# A minibinder against a Pseudomonas DUF1963 protein

The surface covered in this study belongs to a DUF1963 domain-containing protein from Pseudomonas. It combines β-strands bearing valines and a tyrosine, a short helical stretch with aspartates and a methionine, and loops in which leucines lie among acidic residues. A helical binder of 92 residues lies across it. All structures and binding effects described here come from computation, and none has been measured.

Target sequence: MFKELVFTQEAPTENDAYAGGGAYLPATLGWPTSSDGEPLMHLLALPSHWLGDADASCWISIFIPVQPEGVPNYRALRYRDGRSQAVVLRYARHVELRHGANAGIGPPGKVVLVQVDECDDDENLASKVDGVDAWLQAPLELPGAHRRLSLYGGDLDMSLPGHKGLLSDGMGYLLLSDAFVAGGTDGVNGFFLQLG

Starting binder sequence: SEAALLAMINLLFFNLMRRLRLRRRLKGRPTGVEVDAETAASYNGLSASERRRKNREMYREMMADEDPDEVQEQFEKAMERIEKRARAVLAQ

Computed backbone of the complex, before any changes:
């Protein structure tokens, strides 16, 4: 059994997980930027309790670099020395929805988490929470962290038709430590793209 | 509604086809055609039975190098699971 993420084209309500759009970041957090100062694109927001957080009030968002049309995101999102250019934030939501300076993101799509009563395995490329690791390349190692989320780019593309190819038909993997999920000061996190 | 259910079934089937295509490509096997926007649009206005027939044809083409009887059984099981999942999503 595993929990699958279903990416829809339905507009999310305030309490839904969603792909794209803006984020309810607190005013005390800056919008994430690249090393060149460019605002990152909001990729996904979900309740942190989907990933094992006991605090039901917190959320986790993934932000990724925006690439010029036709430029794949792999170089920015591949694993190198325990890092990629993605930013992962855990936060208590503000009431006001914020957007980065990138106006090209288009409308968000609602994301639904569904329990699946099928067997899971290492060839199951579904977008899923926990379950069996299905690596497209060598398994990722980030000390103290475990893969909590797999995102198939093709699933995401169906939800965000204006922004196809964000994960280059590959798999994005979110690795988080228990400390990060609990909001601890020494939390470890990373989001990495692998291609087939 | 019935229209919402048919749309969700299509979404989940197209997701399945894209994942299957990737997995088969990784193993060096035939993959069939890519499910793109034109493919998705070709379902507009079709009845439930017409959509299922198109899904079956697409699935058989993807799996053309395998035993047809096993492919048909796998297709029927996949569609049953997809419908159950579509209903669960819409119930949220």
């Amino acid at each position: 059994m595993f929990k699958e993420l279903v990416f829809t084209q339905e507009a999310p309500t305030e309490n839904d997980a969603y792909a794209g759009g803006g984020a309810y970041l607190p005013a005390t957090l800056g919008w994430p930027t690249s090393s060149d100062g460019e605002p990152l694109m909001h990729l996904l927001a979900l309740p942190s309790h989907w990933l094992g957080d006991a605090d039901a009030s917190c959320w986790i968002s993934i932000f990724i670099p925006v690439q010029p049309e036709g430029v794949p995101n792999y170089r920015a999102l591949r694993y190198r020395d325990g890092r990629s250019q993605a930013v992962v934030l855990r936060y208590a939501r503000h009431v006001e929805l914020r957007h980065g300076a990138n106006a090209g993101i288009g409308p968000p799509g609602k994301v639904v988490l569904v329990q699946v009563d099928e067997c899971d395995d290492d060839e199951n490329l579904a977008s899923k929470v926990d379950g069996v690791d299905a690596w497209l390349q060598a398994p990722l190692e980030l000390p103290g962290a475990h893969r909590r989320l797999s995102l198939y780019g093709g699933d995401l593309d169906m939800s965000l038709p204006g922004h196809k190819g964000l994960l280059s038909d590959g798999m994005g993997y979110l690795l988080l430590s228990d400390a990060f999920v609990a909001g601890g000061t020494d939390g470890v996190n990373g989001f990495f793209l692998q291609l087939g | 509604s019935e229209a919402a259910l048919l749309a969700m079934i299509n979404l989940l089937f197209f997701n399945l086809m894209r994942r299957l295509r990737l997995r088969r490509r990784l193993k060096g096997r035939p993959t069939g055609v890519e499910v793109d926007a034109e493919t998705a649009a070709s379902y507009n206005g079709l009845s439930a039975s017409e959509r299922r027939r198109k899904n079956r044809e697409m699935y058989r083409e993807m799996m053309a190098d395998e035993d047809p009887d096993e492919v048909q059984e796998q297709f029927e099981k996949a569609m049953e699971r997809i419908e159950k999942r579509a209903r669960a999503v819409l119930a949220q």

The starting binder meets the target with its first and fourth helices. Helix 1 runs from target V6, past D155, M158 and Y152, to the loops carrying E123 and L136. Helix 4 covers the target strand bearing V112, V114 and V116 and reaches the nearby acids. Each candidate is compared with the reference, the best design so far, which is initially the starting binder.

## Candidate 1: F14Y/N15K/R18F

The prediction for F14Y/N15K/R18F is that binding is sharply down. In the reference, these helix 1 residues cover one patch: F14 rests on target M158, N15 on target D155, and R18 on target Y152 and M158, with a backbone hydrogen bond to Y152. The candidate yields no reliable bound structure, so its contacts cannot be read and no single edit can be blamed. The edits are dropped.

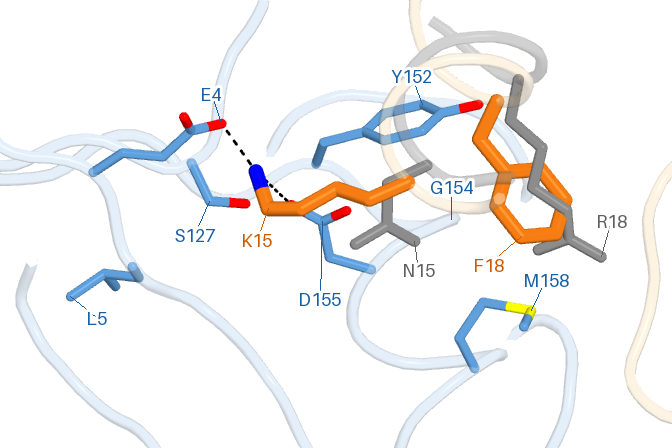
Binder edits N15K and R18F near target Y152, G154, D155 and M158, with old side chains in gray, new ones in orange and target residues in blue. These views use one predicted model apiece and draw its polar contacts as dashes; only those that persist from model to model count as bonds in the text.

## Candidate 2: L12R/N15I/K84Y

L12R/N15I/K84Y probably brings a severe impairment of binding, according to the model. It places a charge where binder L12 touches target V6, a branched hydrocarbon where N15 meets target D155, and an aromatic ring where K84 pairs with target D117. Each is a plausible chemical mismatch, but the complex is too uncertain to tell them apart. The starting binder remains the reference.

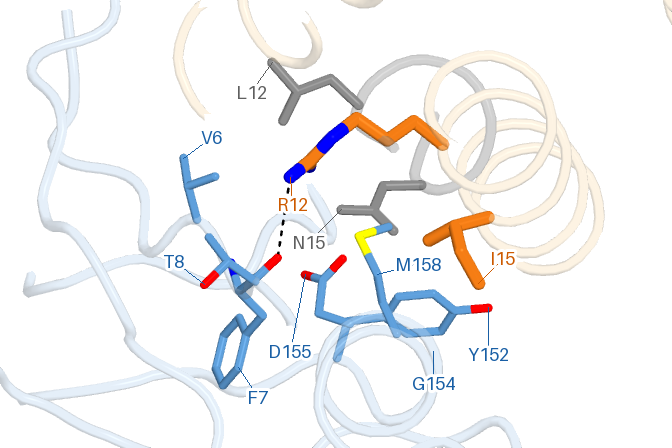
Binder edits L12R and N15I, with target V6, F7, T8, D155 and M158.

## Candidate 3: N15Y

The predicted affinity of the N15Y variant comes out far behind the reference. This edit alone is enough to leave the binder without a dependable placement. All the candidates so far replace N15, which suggests that the space beside target D155 suits a compact polar amide better than a bulkier or more hydrophobic group. Asparagine stays.

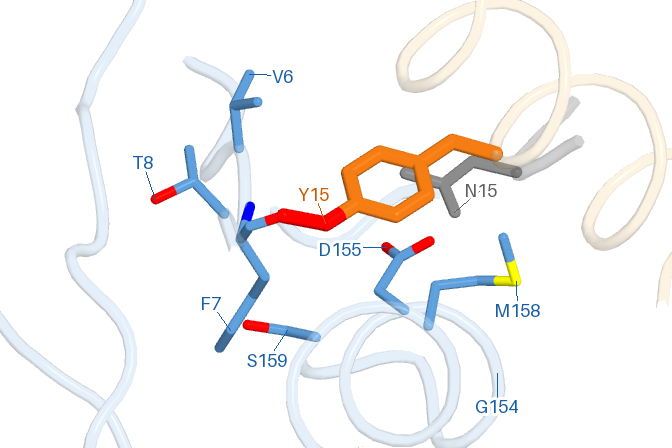
Binder edit N15Y beside target G154, D155, M158 and S159.

## Candidate 4: L11R/K84R/V89A

Modelled with the target, the L11R/K84R/V89A variant appears to be a much weaker binder. On helix 1, R11 lies against target M158, which leucine only grazed. On helix 4, R84 fails to keep the lysine's salt bridge to target D117, and A89 gives up the valine's packing on target V6 and V112, retaining just a brush with V6.

Binder N15 and Q92 gain contacts, but L12 leaves target V6 and F14 leaves target M158. Thinner hydrophobic cover may explain the result, although the edits are not separated. None is kept.

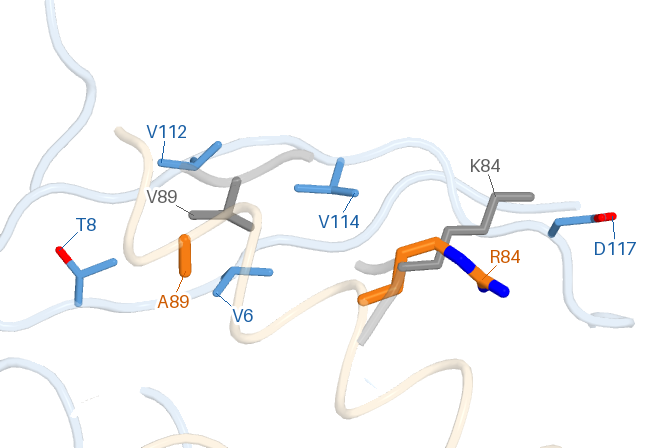
Binder edits K84R and V89A, with target V6, V112, V114 and D117.

## Candidate 5: R19M

For the R19M variant, computed affinity falls steeply. Binder R19, in helix 1, forms salt bridges with target E4 and D155 while packing against L125, A126 and Y152. Methionine retains only the contact with L125. It can imitate the arginine's flexible stem but has no charged tip, and this site, where acids border a hydrophobic patch, appears to need both. R19 is retained.

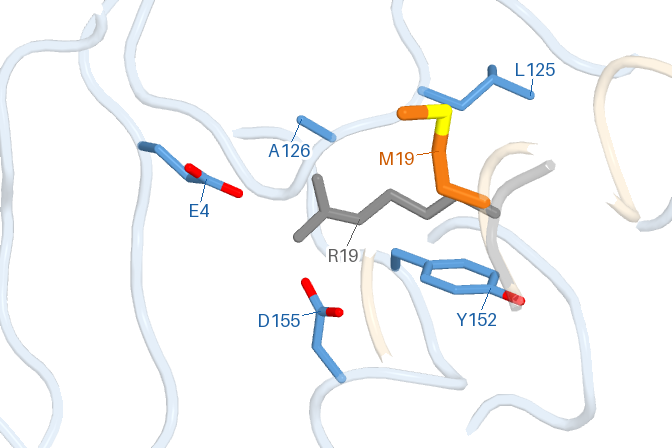
Binder edit R19M among target E4, L125, A126, Y152 and D155.

## Candidate 6: R18I/R25N

Carrying R18I/R25N, the binder is predicted to interact far more weakly than the reference. I18 still touches target Y152, but the backbone hydrogen bond and the packing on target M158 are gone. Farther along helix 1, the short, neutral N25 cannot replace the arginine's salt bridge to target D169.

Unedited residues also shift: binder R19 loses target Y152 and D155, and N15 loses D155, while R23 finds target D121. The arginines may jointly help to seat the helix. Both edits are discarded.

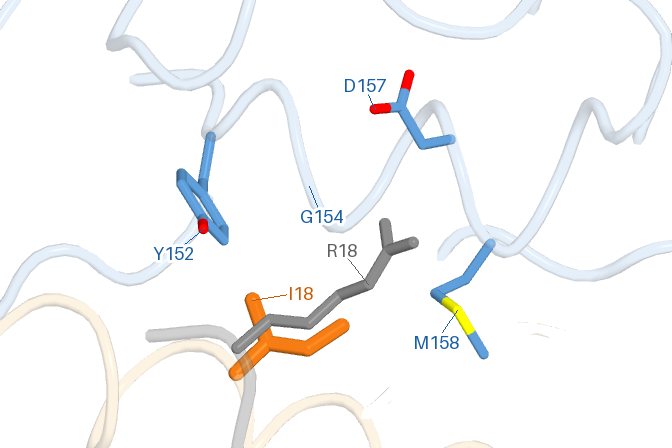
Binder edit R18I near target Y152, G154, D157 and M158.

## Candidate 7: R51Q

The call for R51Q is that predicted binding is flat. Position 51 lies in binder helix 3, and neither arginine nor glutamine makes a lasting contact with the target. A positive charge away from the interface seems to matter little, even against an acidic partner. The reference is unchanged.

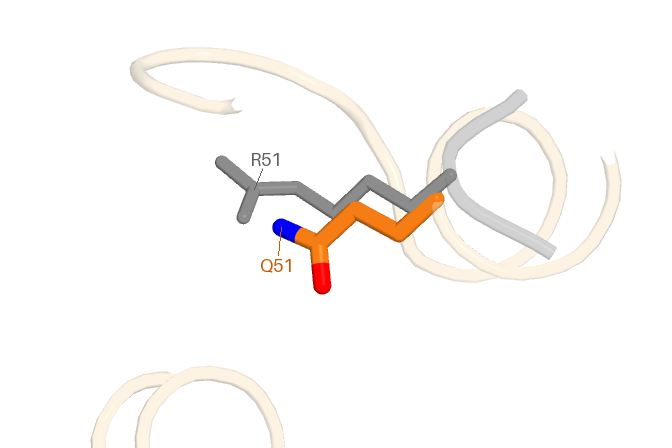
Binder edit R51Q, with no target residue close enough to be drawn.

## Candidate 8: N44Q/R85K/A88V

N44Q/R85K/A88V is computed to be a probable improvement. Binder position 44 sits in a loop and stays clear of the target. On helix 4, K85 preserves the arginine's salt bridges to target E4 and E118 and its packing on E4 and V116, but releases target V114. V88 now packs against that valine, which alanine hardly reached.

The exchange makes chemical sense, since a branched hydrocarbon takes over a hydrophobic spot while the charge pairing survives. Binder R23 does lose its hydrogen bond to the backbone of target E123. This comparison cannot apportion the gain, and all three edits enter the new reference.

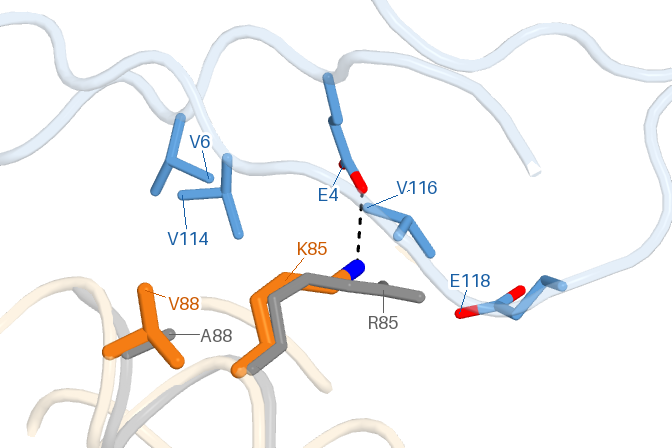
Binder edits R85K and A88V over target E4, V114, V116 and E118.

## Candidate 9: L26V/K27M

Set against this reference, the L26V/K27M variant comes out far behind in modelled affinity. Both positions lie toward the end of helix 1. Leucine packs on target G196, whereas the shorter valine only skims G196 and L136. Methionine removes the lysine's salt bridge to target E123, and the distant binder V88 also loses target V114. Reduced reach and lost charge may both contribute, and neither edit is adopted.

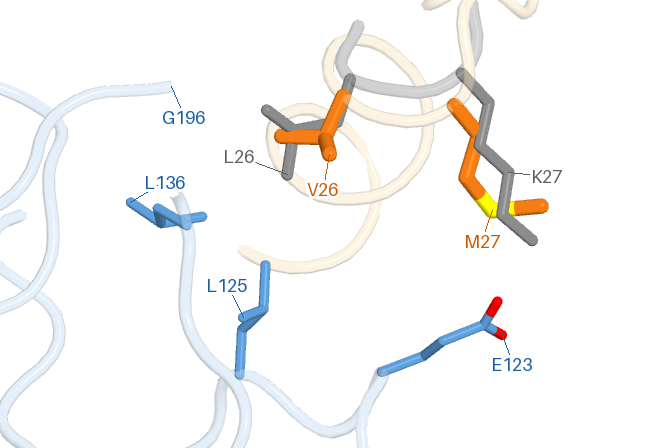
Binder edits L26V and K27M, with target E123, L125, L136 and G196.

## Candidate 10: M8R/N15Q/V88A

In the modelled complex, M8R/N15Q/V88A looks like a weaker binder. R8, early in helix 1, keeps the methionine's contact with target T8 and adds a salt bridge to target E10. Q15 presses on target D155 and M158, which asparagine touches only lightly in this reference. A88 largely withdraws from target V114, while binder K85 moves onto it and R18 pairs with target D169.

The added contacts bring no net benefit. Lost valine packing or crowding at position 15 could be responsible, and the reference stands.

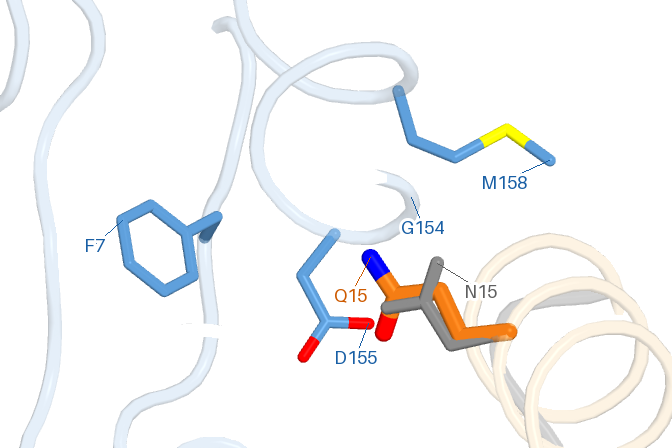
Binder edit N15Q beside target F7, G154, D155 and M158.

## Candidate 11: R19Y

With R19Y, expected affinity drops far below that of the reference. Tyrosine packs on target L125 and Y152 but forfeits the salt bridges to E4 and D155. Binder N15 and R81 pick up polar contacts with those acids, while L12 leaves target V6 and R18 loses its packing on target Y152 and M158. As with methionine, a neutral side chain seems unable to do the arginine's job, so R19 stays.

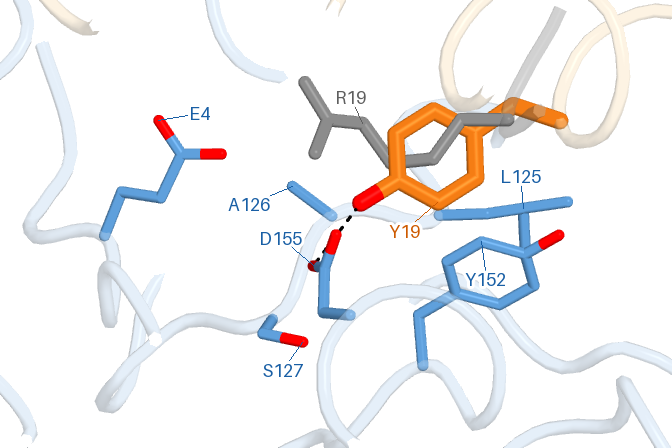
Binder edit R19Y among target E4, L125, A126, Y152 and D155.

## Candidate 12: A40Y

Carrying A40Y, the binder forms an interaction predicted to be stronger than that of the reference. Alanine at this helix 2 position makes no steady contact with the target. Tyrosine reaches target M158, whose flexible, sulfur-containing side chain is a good partner for an aromatic ring. The gain probably comes from extending the interface without displacing existing contacts. This candidate becomes the reference.

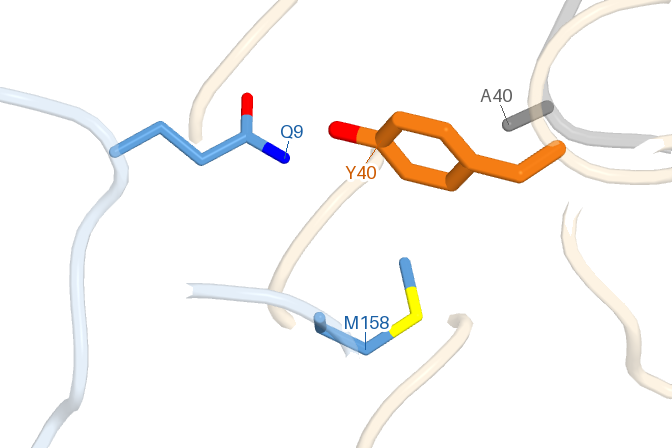
Binder edit A40Y with target Q9 and M158.

## Candidate 13: L11W/A37L

For L11W/A37L, the computed verdict is that binding holds level. Where leucine rests on target M158, W11 spreads across F7, T8, Q9, M158 and S159 and hydrogen-bonds to the F7 backbone. On binder helix 2, L37 packs against target M158 and P161, whereas alanine just brushed K164. Binder R18 also gains a hydrogen bond to the backbone of target G154.

Meanwhile, binder M8 loses target T8, R19 loses its salt bridge to target D155, and V89 loses target V112. Gains and losses may cancel, and the edits are not carried forward.

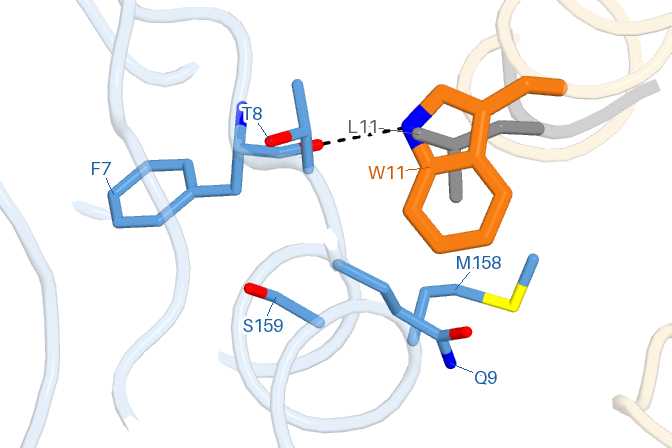
Binder edit L11W against target F7, T8, Q9, M158 and S159.

## Candidate 14: K85R

K85R, which restores the starting residue, is predicted to impair binding greatly. Lysine pairs with target E4 in the current reference, and arginine keeps that salt bridge, adds one to E118 and packs on V116. These contacts do not explain the loss. The larger guanidinium group may fit less well near binder V88, but that is conjecture. The isolated reversal does show that lysine is favored in this background, and K85 stays.

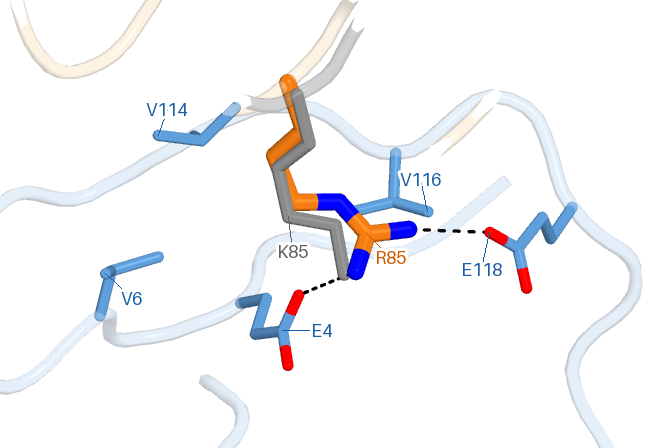
Binder edit K85R near target E4, V114, V116 and E118.

## Candidate 15: L12F

The L12F variant trails the reference by a wide margin in computed affinity. Phenylalanine packs on target V6, as leucine does. Elsewhere, binder V88 loses target V114, although N15 gains a hydrogen bond to target D155 and R81 a salt bridge to target E118. Since helices 1 and 4 both reach V6, a rigid ring here may disturb how they sit together on the target. Leucine is kept.

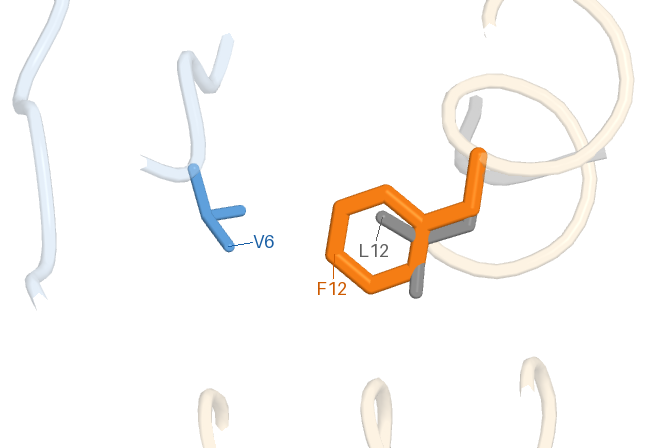
Binder edit L12F against target V6.

## Candidate 16: E34D/Y59F

Modelled on the target, the E34D/Y59F variant is seemingly a stronger binder. Neither binder position, 34 in a loop or 59 in helix 3, contacts the target steadily before or after. The visible change is a new hydrogen bond from binder Y40 to target Q9. The edits may act indirectly through the binder's own fold, but the contacts establish neither a mechanism nor which edit matters. Both pass into the new reference.

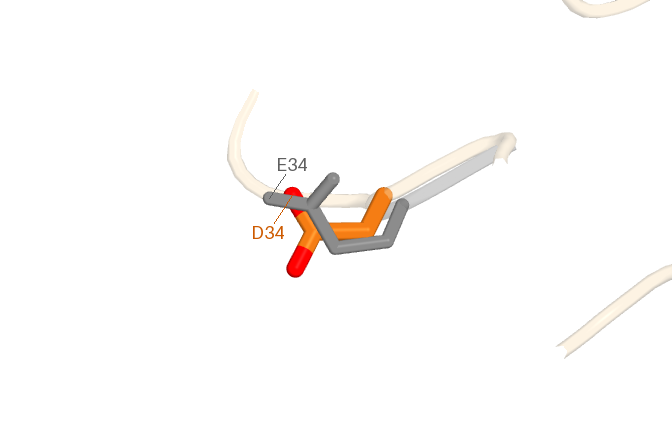
Binder edit E34D, with no target residue within drawing range.

## Candidate 17: T39S

Predicted affinity stays level for T39S. The edit removes a methyl group from binder helix 2 and preserves the hydroxyl. Although it adjoins Y40, position 39 has no persistent target contact with either residue, which fits the neutral result. The reference keeps threonine.

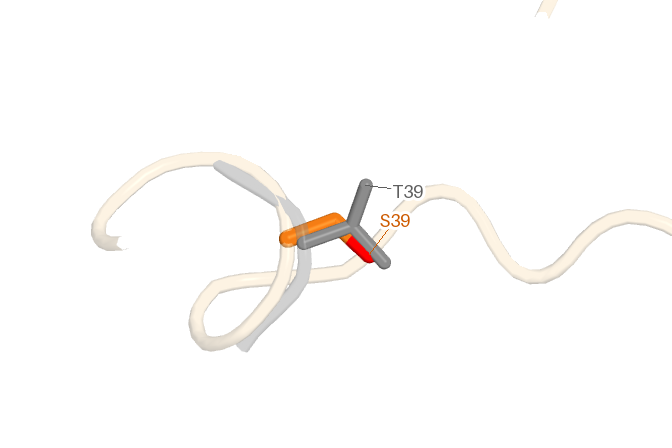
Binder edit T39S, with no target residue near enough to appear.

## Candidate 18: L11I

Carrying L11I, the binder is expected to match the reference in binding strength. Isoleucine packs on target Q9 in place of the leucine's contact with M158, and binder Y40 loses its hydrogen bond to Q9. That bond therefore seems dispensable, at least when other packing replaces it. The edit is not adopted.

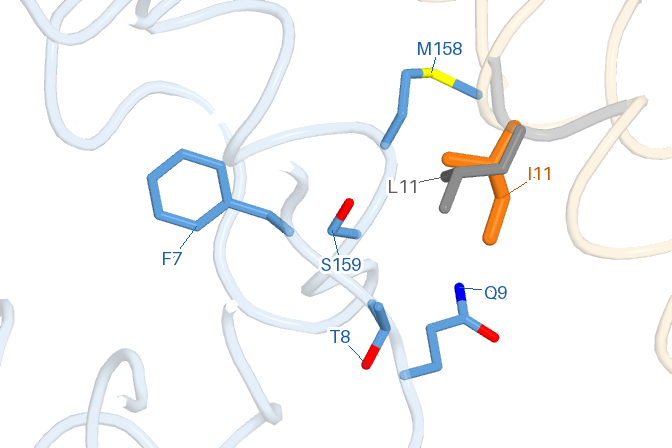
Binder edit L11I near target F7, T8, Q9, M158 and S159.

## The final design

The best design overall is candidate 16, which differs from the start by E34D/A40Y/N44Q/Y59F/R85K/A88V. Its interface is modelled with confidence, and its predicted binding is far better than that of the starting binder.

Final binder sequence: SEAALLAMINLLFFNLMRRLRLRRRLKGRPTGVDVDAETYASYQGLSASERRRKNREMFREMMADEDPDEVQEQFEKAMERIEKKARVVLAQ

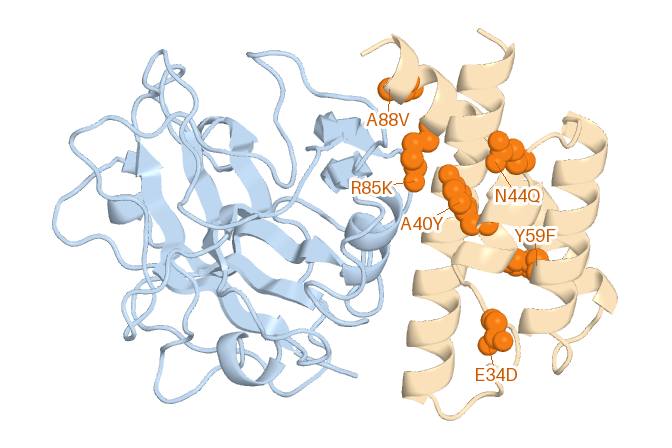
The whole final complex, with the target in pale blue, the binder in pale orange and the side chains that differ from the start as orange spheres.

## What this target wants from a binder

The predictions favor a first helix that combines positive charge with closely fitted packing. Single edits support arginine at binder position 19, between target E4 and D155, a compact asparagine at 15, and leucine at 12 against target V6. Combined edits suggest, less directly, keeping binder R18 on target Y152, R25 near target D169, L26 on target G196 and K27 paired with target E123. Binder F14 on target M158 and L22 on target L125, L136 and Y152 complete this face, though their individual contributions are untested.

On helix 4, the models prefer lysine at 85 facing target E4, with valines at 88 and 89 over the target's strand valines, the latter preference resting on combined edits. On helix 2, they favor tyrosine at 40 against target M158. Binder D34 and F59 are favored as a pair, for reasons that remain unclear, while positions 11, 39 and 51 show some tolerance.

The predictions argue against neutral residues at 19, aromatic rings at 12 or 15, arginine at 85 in the edited binder, and shortening the hydrophobic side chains that reach the target. They reward added contacts most clearly when the existing ones stay in place.